# Shaping a nanobody against a DUF3168 protein

The target is a DUF3168 domain-containing protein from Bacillaceae. The site combines one face of a helix, a neighboring strand and nearby loops.

Target sequence: MMNLLKYLFTLLSQAQKPVYFEQAPEKDSITLAPPKFPYIVFKLPDSLNVENDRQDYSLIIDIWDNRTDTTALENLTSQVDKLLYRLRVTDMNQFLMFERENRLMIPDEDTSIKRRQLQYTVKQYER

Starting nanobody sequence: DVQLVESGGGLVQAGGSLGLSCAASGTINSDTIVGWYRQAPGKQREMVATSADVDLTLYADSAKGRFTISRDNAKNTVYLQMNSLKPEDTAVYYCNYGYIYRGRVGDPYWGQGTQVTVSS

A model of the two together, with the target as the first chain:
Amino acid sequence: MMNLLKYLFTLLSQAQKPVYFEQAPEKDSITLAPPKFPYIVFKLPDSLNVENDRQDYSLIIDIWDNRTDTTALENLTSQVDKLLYRLRVTDMNQFLMFERENRLMIPDEDTSIKRRQLQYTVKQYER
Amino acid sequence: DVQLVESGGGLVQAGGSLGLSCAASGTINSDTIVGWYRQAPGKQREMVATSADVDLTLYADSAKGRFTISRDNAKNTVYLQMNSLKPEDTAVYYCNYGYIYRGRVGDPYWGQGTQVTVSS
């Protein structure tokens, strides 16, 4: 089912921050300025067929900020995690189960840039 | 720049129903994420319902079974039907609007809100 991207955009938009798929560009295609911090990037780098009616996706979510005080970034990361933590979704065509694998702080070459990463497995069962 | 105008708020007794609407100056289609949020005095704004398509909706636990978000894409309008209202539903209700474009959703647009007051 290809609506997974739309579902993730919808879900992550509840954090009320810019959301990008795969990568944030140097300039946002609408504002023509660098992405406004803090912002969220999600990726679906791979998938695995487990059974005929089940596919597992790796979901990686990066949350980026540029403030020295990281309190707001940690709170945003927790807010995003709450949206996905043990999430179960049922619709007419599929059942999704989200399992949180990791929560990481990832240093950047530019020390003014702060990054937190959430990793999930999304188990998709077709109906 | 998208403008959003909410209407339909008012005073209602507990157990009653109220329908909200939000007229958008921008197009509402299958790439548009619309929603209703609310803010009670002294509290942070919280999601009530979000819709990305006719059959893709998300509800807060407090709204499930009582509230229904819907959209009329031809009229660029979003609705929130609220049933079985409780005093704790008293808040300013805001419509919001975002869209998916080239792999991103930017900051959402917000309306100015409409007051809902539920009396016991």

Residues are numbered sequentially along each chain, with no antibody numbering scheme. All structures, and all verdicts on whether a replacement strengthens, weakens or maintains binding, come from computation rather than measurement.

At the start, the binder's loops CDR1 and CDR2 lie against the target helix, around K6, Y7, F9 and T10. CDR3 also reaches the helix, and pairs its backbone with target V19 and F21 in the strand. Framework residues meet target Q14 and Q16. Each trial makes several replacements in the best design so far and is compared with that design.

## The strand and the adjoining helix

What happens with L56H/G103P/R104K, in CDR2 and CDR3? The set is predicted to be harmful. Beforehand, binder L56 rests on target K6 and Y7, binder G103 forms a backbone hydrogen bond with target F21, and binder R104 lies against target Y20 and I30 with a salt bridge to D28. The variant cannot be placed reliably, so its contacts are unknown. Proline lacks a backbone NH and may disturb the strand pairing.

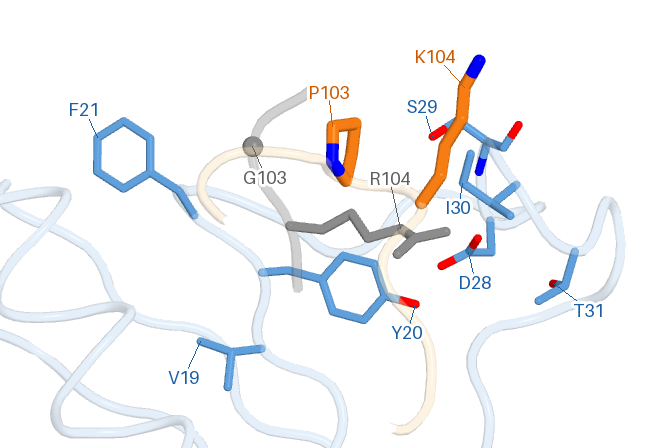
R104K and G103P are laid onto the earlier pose near target Y20, F21 and D28, with old side chains gray, new ones orange and target residues blue. Dashes in these pictures mark polar contacts in a single prediction; only those that persist from model to model count as bonds in the text.

How does S30Y/I33Q/V105F, in CDR1 and CDR3, fare? It is predicted to be very harmful, and no dependable complex emerges. Originally, binder S30 hydrogen-bonds through its backbone to target K6, binder I33 covers target F9 and T10, and binder V105 touches target F9 while pairing with V19. Polar glutamine may suit this greasy patch poorly, or the new rings may crowd it.

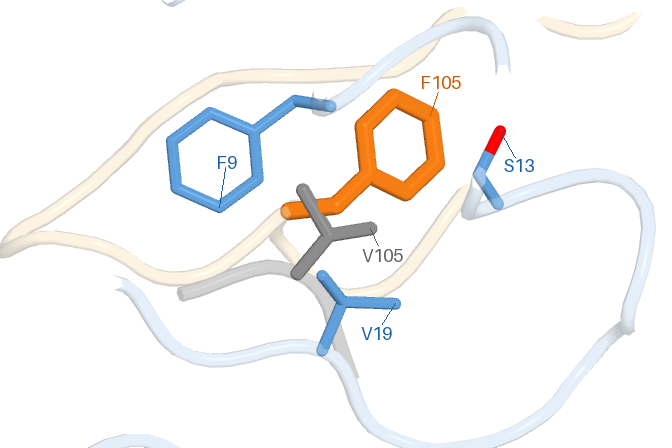
V105F is shown with target F9, S13 and V19.

## CDR2 and its neighbors

What if CDR2 takes larger side chains, with T50R/L56F/L58Y? The prediction is a strongly harmful change. Binder T50, L56 and L58 together cover target K6, Y7, T10 and L11. The variant's position is uncertain, but an arginine and two rings plausibly need more room than this helix face offers.

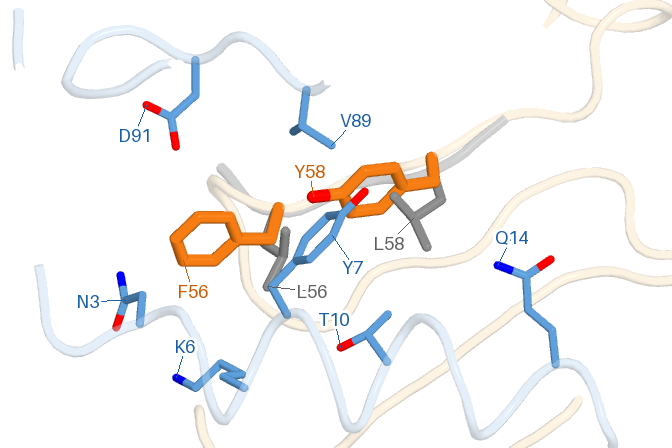
L58Y and L56F are overlaid on the earlier pose beside target K6, Y7 and T10.

What comes of the hydrophobic set T50V/R104I/D107M? It is predicted to be very harmful. Valine is about the size of binder T50, which sits on target T10, but the CDR3 replacements remove the charges that pair with target D28 and K36. Losing those salt bridges may matter, though there is no trustworthy pose to check.

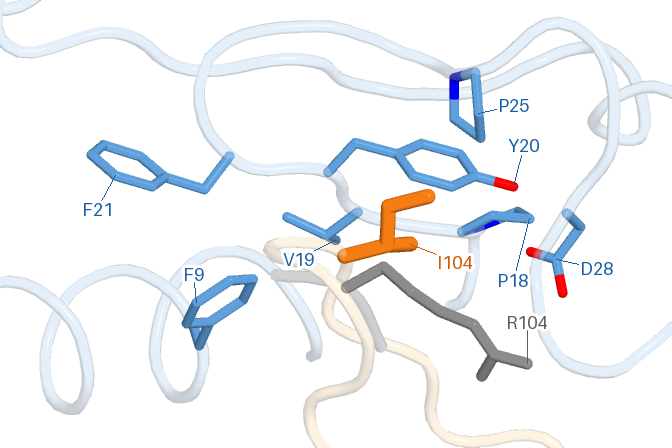
R104I is set on the earlier pose with target Y20, F21 and D28.

How does the design respond to S30I/L56R/G103N, one replacement in each CDR? A very harmful effect is predicted, with no settled binding geometry. Binder L56 normally lies against target K6 and Y7, so arginine there could bring two positive charges together. Its effect cannot be separated from those at binder S30 and G103, whose backbones bond to target K6 and F21 respectively.

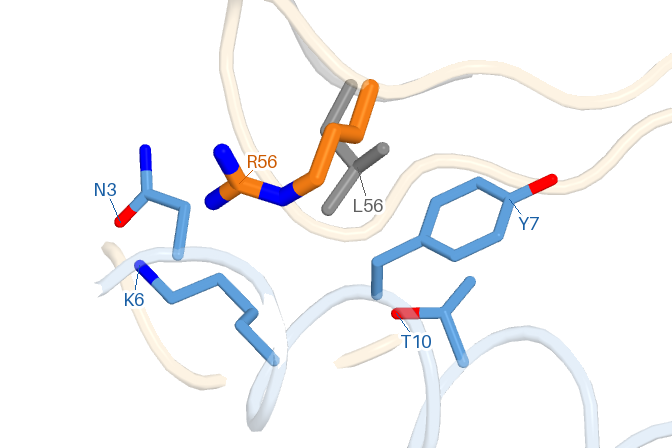
L56R appears on the earlier pose near target K6, Y7 and T10.

What does I33V/L58Q/I100R do? This trio, again spanning all three CDRs, is predicted to be severely harmful. The original hydrophobic side chains all rest on the target helix: binder I33 on F9 and T10, binder L58 on Y7, T10 and L11, and binder I100 on K6 and F9. The new contacts are unresolved, but smaller or more polar residues probably cover this surface less well.

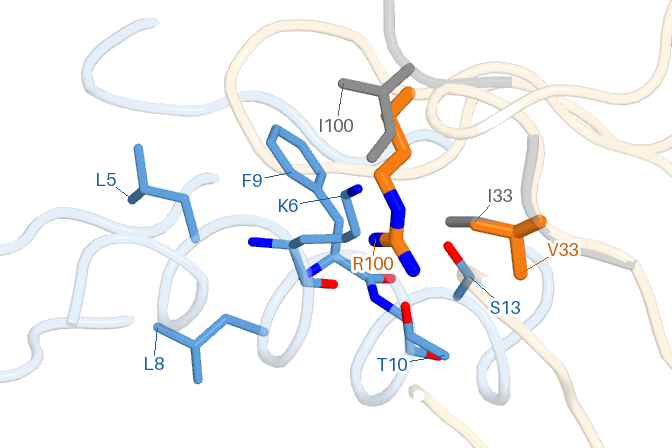
I100R and I33V are superposed on the earlier pose by target K6, F9 and T10.

And S30L/A52V/R104I? This too is predicted to be very harmful, leaving no reliable pose. Binder A52 in CDR2 sits against target K6 and T10, where a branched valine may not fit. The trial also removes the charge that pairs with target D28 and enlarges binder S30 beside target K6, so the cause stays open.

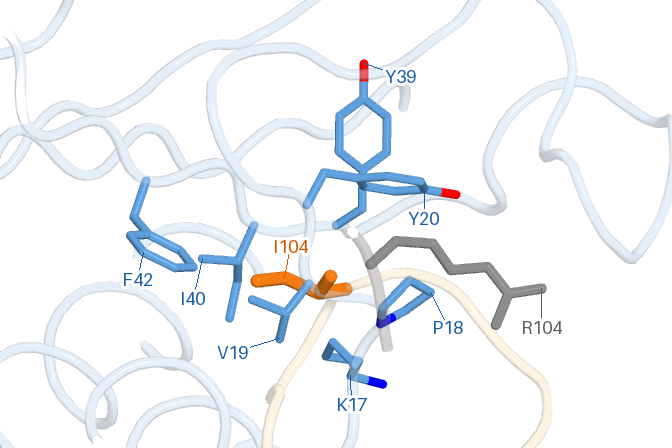
R104I is laid onto the earlier pose near target P18, V19 and Y20.

## CDR3 along the strand

What follows from I33N/G103W/R104I? The combination is predicted to be highly harmful, so the starting design remains the best design so far. Asparagine puts a polar group where binder I33 covers target F9 and T10, tryptophan adds bulk beside target F21, and isoleucine cannot form a salt bridge with target D28. Without a credible pose, any of these could be responsible.

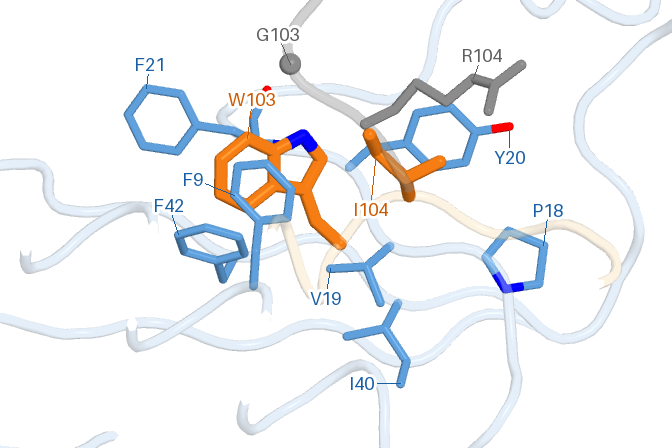
R104I and G103W are overlaid on the earlier pose with target F9, Y20 and F21.

How does A52G/G103N/V105L fare? It is predicted to be very helpful and becomes the best design so far, with all three replacements carried forward. Binder L105 keeps the backbone bond to target V19, and its longer side chain reaches S13 and V19 as well as F9. Binder N103 keeps the backbone bond to target F21 and now also rests against that residue. Binder G52 only grazes target K6 and T10, while binder I33 gains contact with target S13 and binder R104 packs against target D28.

Fuller packing around an intact strand pairing is a likely explanation, though no single replacement can take the credit. G103N also appears in an earlier set predicted to be harmful, which shows why a group's outcome cannot be assigned to each member.

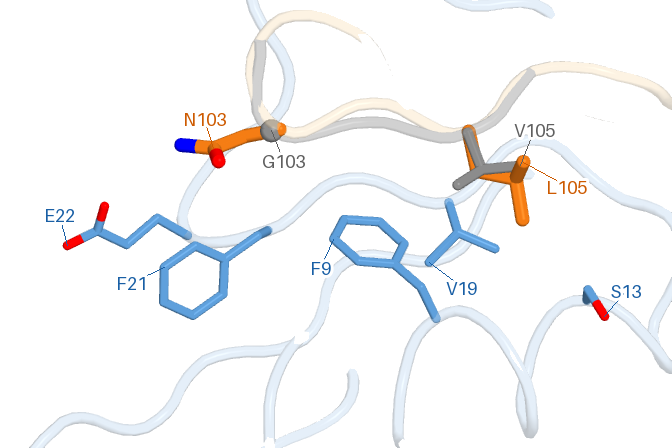
V105L and G103N are shown with target F9, S13, V19 and F21.

What if I33L/N103G/G106S is applied to this design? The change is predicted to be harmful. Binder L33 keeps target T10 but loses F9 and S13, suggesting that isoleucine's shape matters as well as its hydrophobicity. Binder G103 retains the backbone bond to target F21 without the packing. Binder position 106 makes only glancing contact before and after, but its neighbor D107 loses target P18 and the salt bridge to K36.

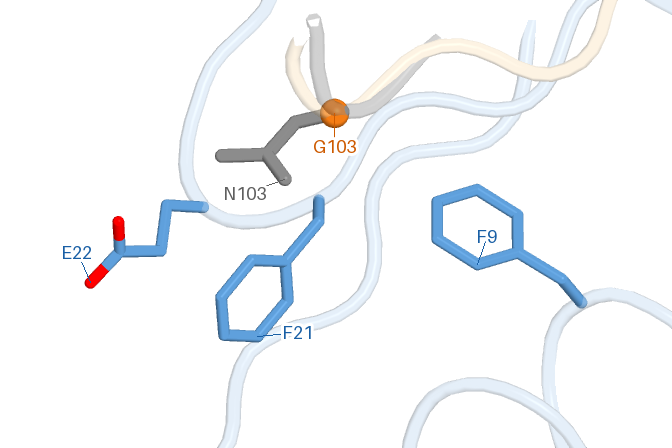
N103G is shown beside target F9, F21 and E22.

What is the effect of S51A/N103I/R104K? It is predicted to be very harmful, and the variant has no well-defined placement. Binder S51 in CDR2 scarcely meets target T10, so suspicion falls on CDR3. Isoleucine may fit against target F21 less well than asparagine, and lysine lacks the flat charged group that arginine can offer target Y20 and D28.

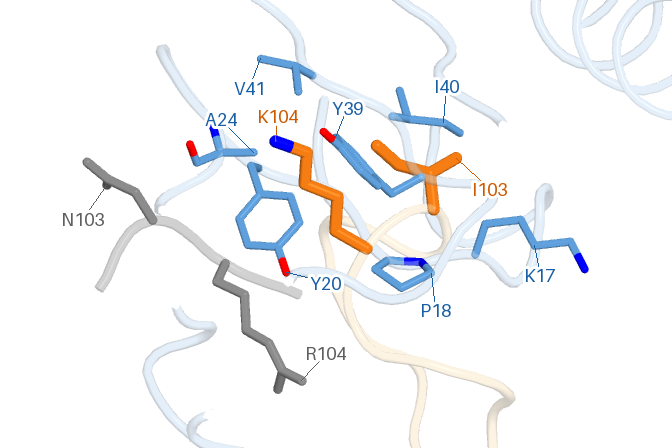
R104K and N103I are placed on the earlier pose near target P18, Y20 and A24.

Where does L58N/R102S/R104I lead? To a strongly harmful prediction and a different pose. Binder N58 has no lasting contact, whereas leucine covers target Y7, T10 and L11. In CDR3, position 102 moves from target S29 to F9, and position 104 leaves target Y20, D28 and I30 for M2, L5, F9 and F21. These new hydrophobic contacts apparently do not make up for the lost arrangement.

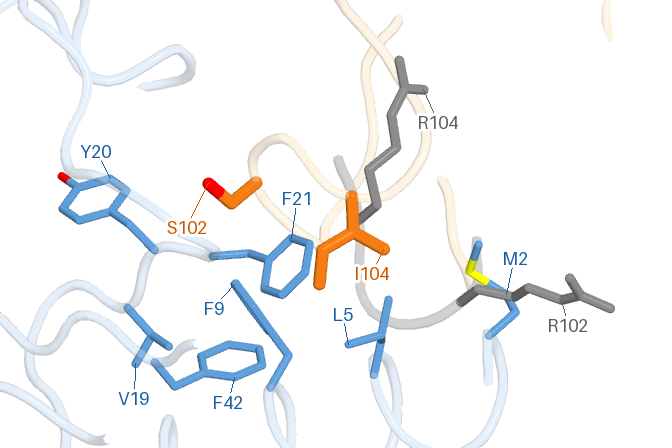
R104I and R102S are shown with target M2, L5, F9 and F21, the old binder laid onto the new pose.

What about T57P/R104Y/L105V? The set is predicted to be very harmful and yields no convincing complex. Valine restores the shorter side chain that earlier packed against target F9 alone, and tyrosine gives up the charge facing target D28. Binder T57 has no stable target contact, although proline there could distort CDR2.

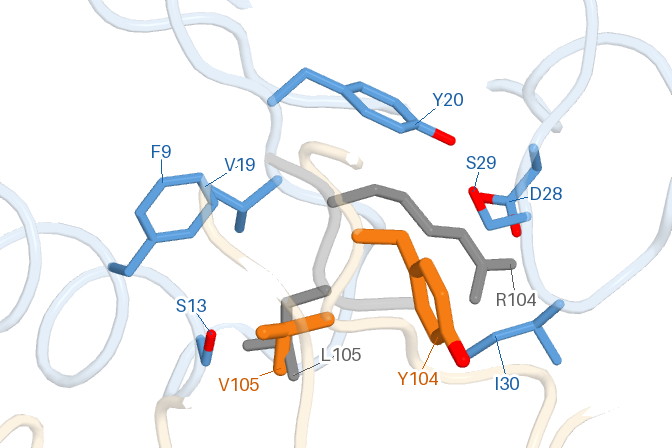
R104Y and L105V appear with target F9, V19, Y20 and D28.

How does Y101T/R104K/D107W, all within CDR3, turn out? It is predicted to be highly harmful. Binder K104 preserves arginine's contacts, including the salt bridge, so the visible losses lie elsewhere. Binder T101 loses tyrosine's hold on target S29 and I30, and binder W107 lies on target K17 and P18 without the salt bridge to K36. Packing of binder I33 on target S13, and of binder N103 on target F21, also disappears.

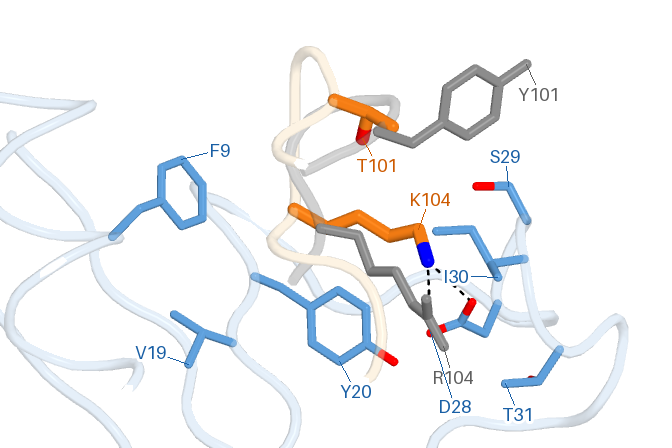
R104K and Y101T are shown with target Y20, D28, S29 and I30.

## The helix face and its borders

What does N29D/L58I/G98I bring? It is predicted to be helpful, and all three replacements enter the best design so far. Binder I58 covers the same target Y7, T10 and L11 as leucine. Binder position 29 in CDR1 has no steady contact either way, and I98 in CDR3 just brushes target S13 and Q16, where glycine has no lasting partner. Meanwhile binder I100, Y101 and D107 lose packing on target K6, S29 and P18 respectively. The contacts do not explain the gain.

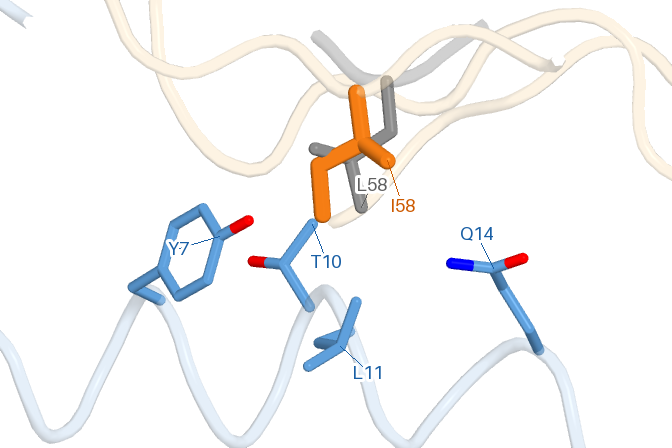
L58I is shown against target Y7, T10, L11 and Q14.

What happens with L56W/I98S/N103F? The predicted effect is very harmful. Binder W56 touches only target Y7, whereas leucine spans K6, Y7 and T10, and binder S98 loses isoleucine's light contacts. Binder F103 keeps its backbone bond and adds packing on target L5 and F21. Binder D31 gains a salt bridge to target K6, and binder Y101 regains target S29. Poorer coverage of the helix may outweigh these additions.

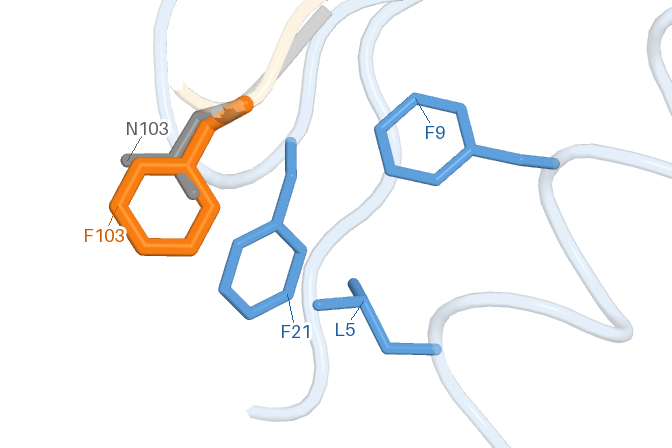
N103F is shown with target L5, F9 and F21.

How does G52S/N96H/N103D compare? It is predicted to be very harmful. Binder S52 and CDR3 residue H96 now press on target K6 and F9 respectively, where their predecessors hardly reach the target. However, binder D103 loses the backbone bond to target F21, binder I58 loses target Y7, and framework W110 loses target Q16. Weakened strand pairing is a plausible contributor.

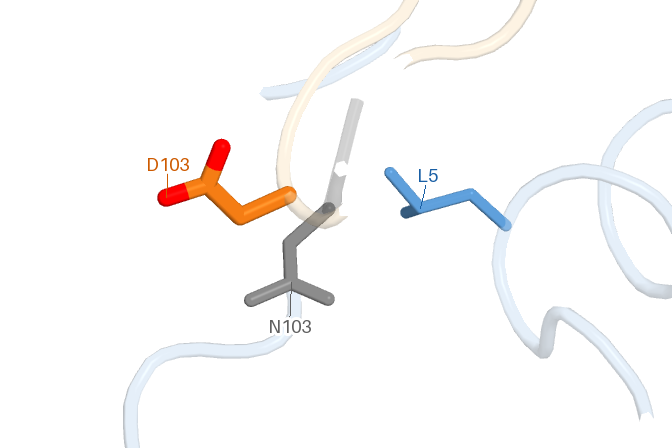
N103D is shown near target L5, with the old binder laid onto the new pose.

## The whole interface

The best design overall carries N29D/A52G/L58I/G98I/G103N/V105L. It is predicted to be far better than the start, and its interface is modelled with confidence.

Final sequence: DVQLVESGGGLVQAGGSLGLSCAASGTIDSDTIVGWYRQAPGKQREMVATSGDVDLTIYADSAKGRFTISRDNAKNTVYLQMNSLKPEDTAVYYCNYIYIYRNRLGDPYWGQGTQVTVSS

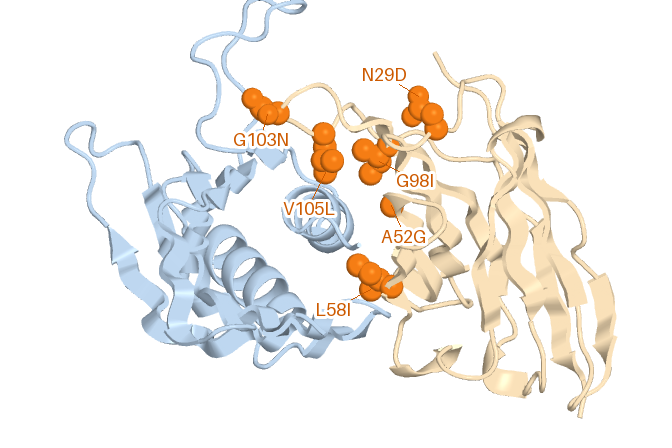
The final complex is shown with the target pale blue, the binder pale orange and side chains that differ from the start as orange spheres.

On the target helix, the predictions favor medium-sized aliphatic side chains. Binder I33 and I100 cover target F9, while binder L56 and I58 cover target Y7 and T10. Compact T50 and G52 accompany them in CDR2, and binder D53 and the backbone of S30 give target K6 polar partners. Framework M47 meets target Q14, and framework Y37 and W110 meet target Q16.

Along the strand, they favor backbone bonds from binder positions 103 and 105 to target F21 and V19, with asparagine at 103 and a leucine at 105 that also reaches the helix. Arginine is the safest choice at binder position 104, since every set replacing it is predicted to be harmful, although its only clear contact in the final model is with target Y20.

The predictions disfavor sets that put rings or a positive charge at binder position 56, polar residues at 33, 58 or 100, or proline, aspartate or large hydrophobic residues at 103. Because the replacements come in groups, these preferences are inferences. Together they favor added packing only where helix coverage and strand pairing both survive.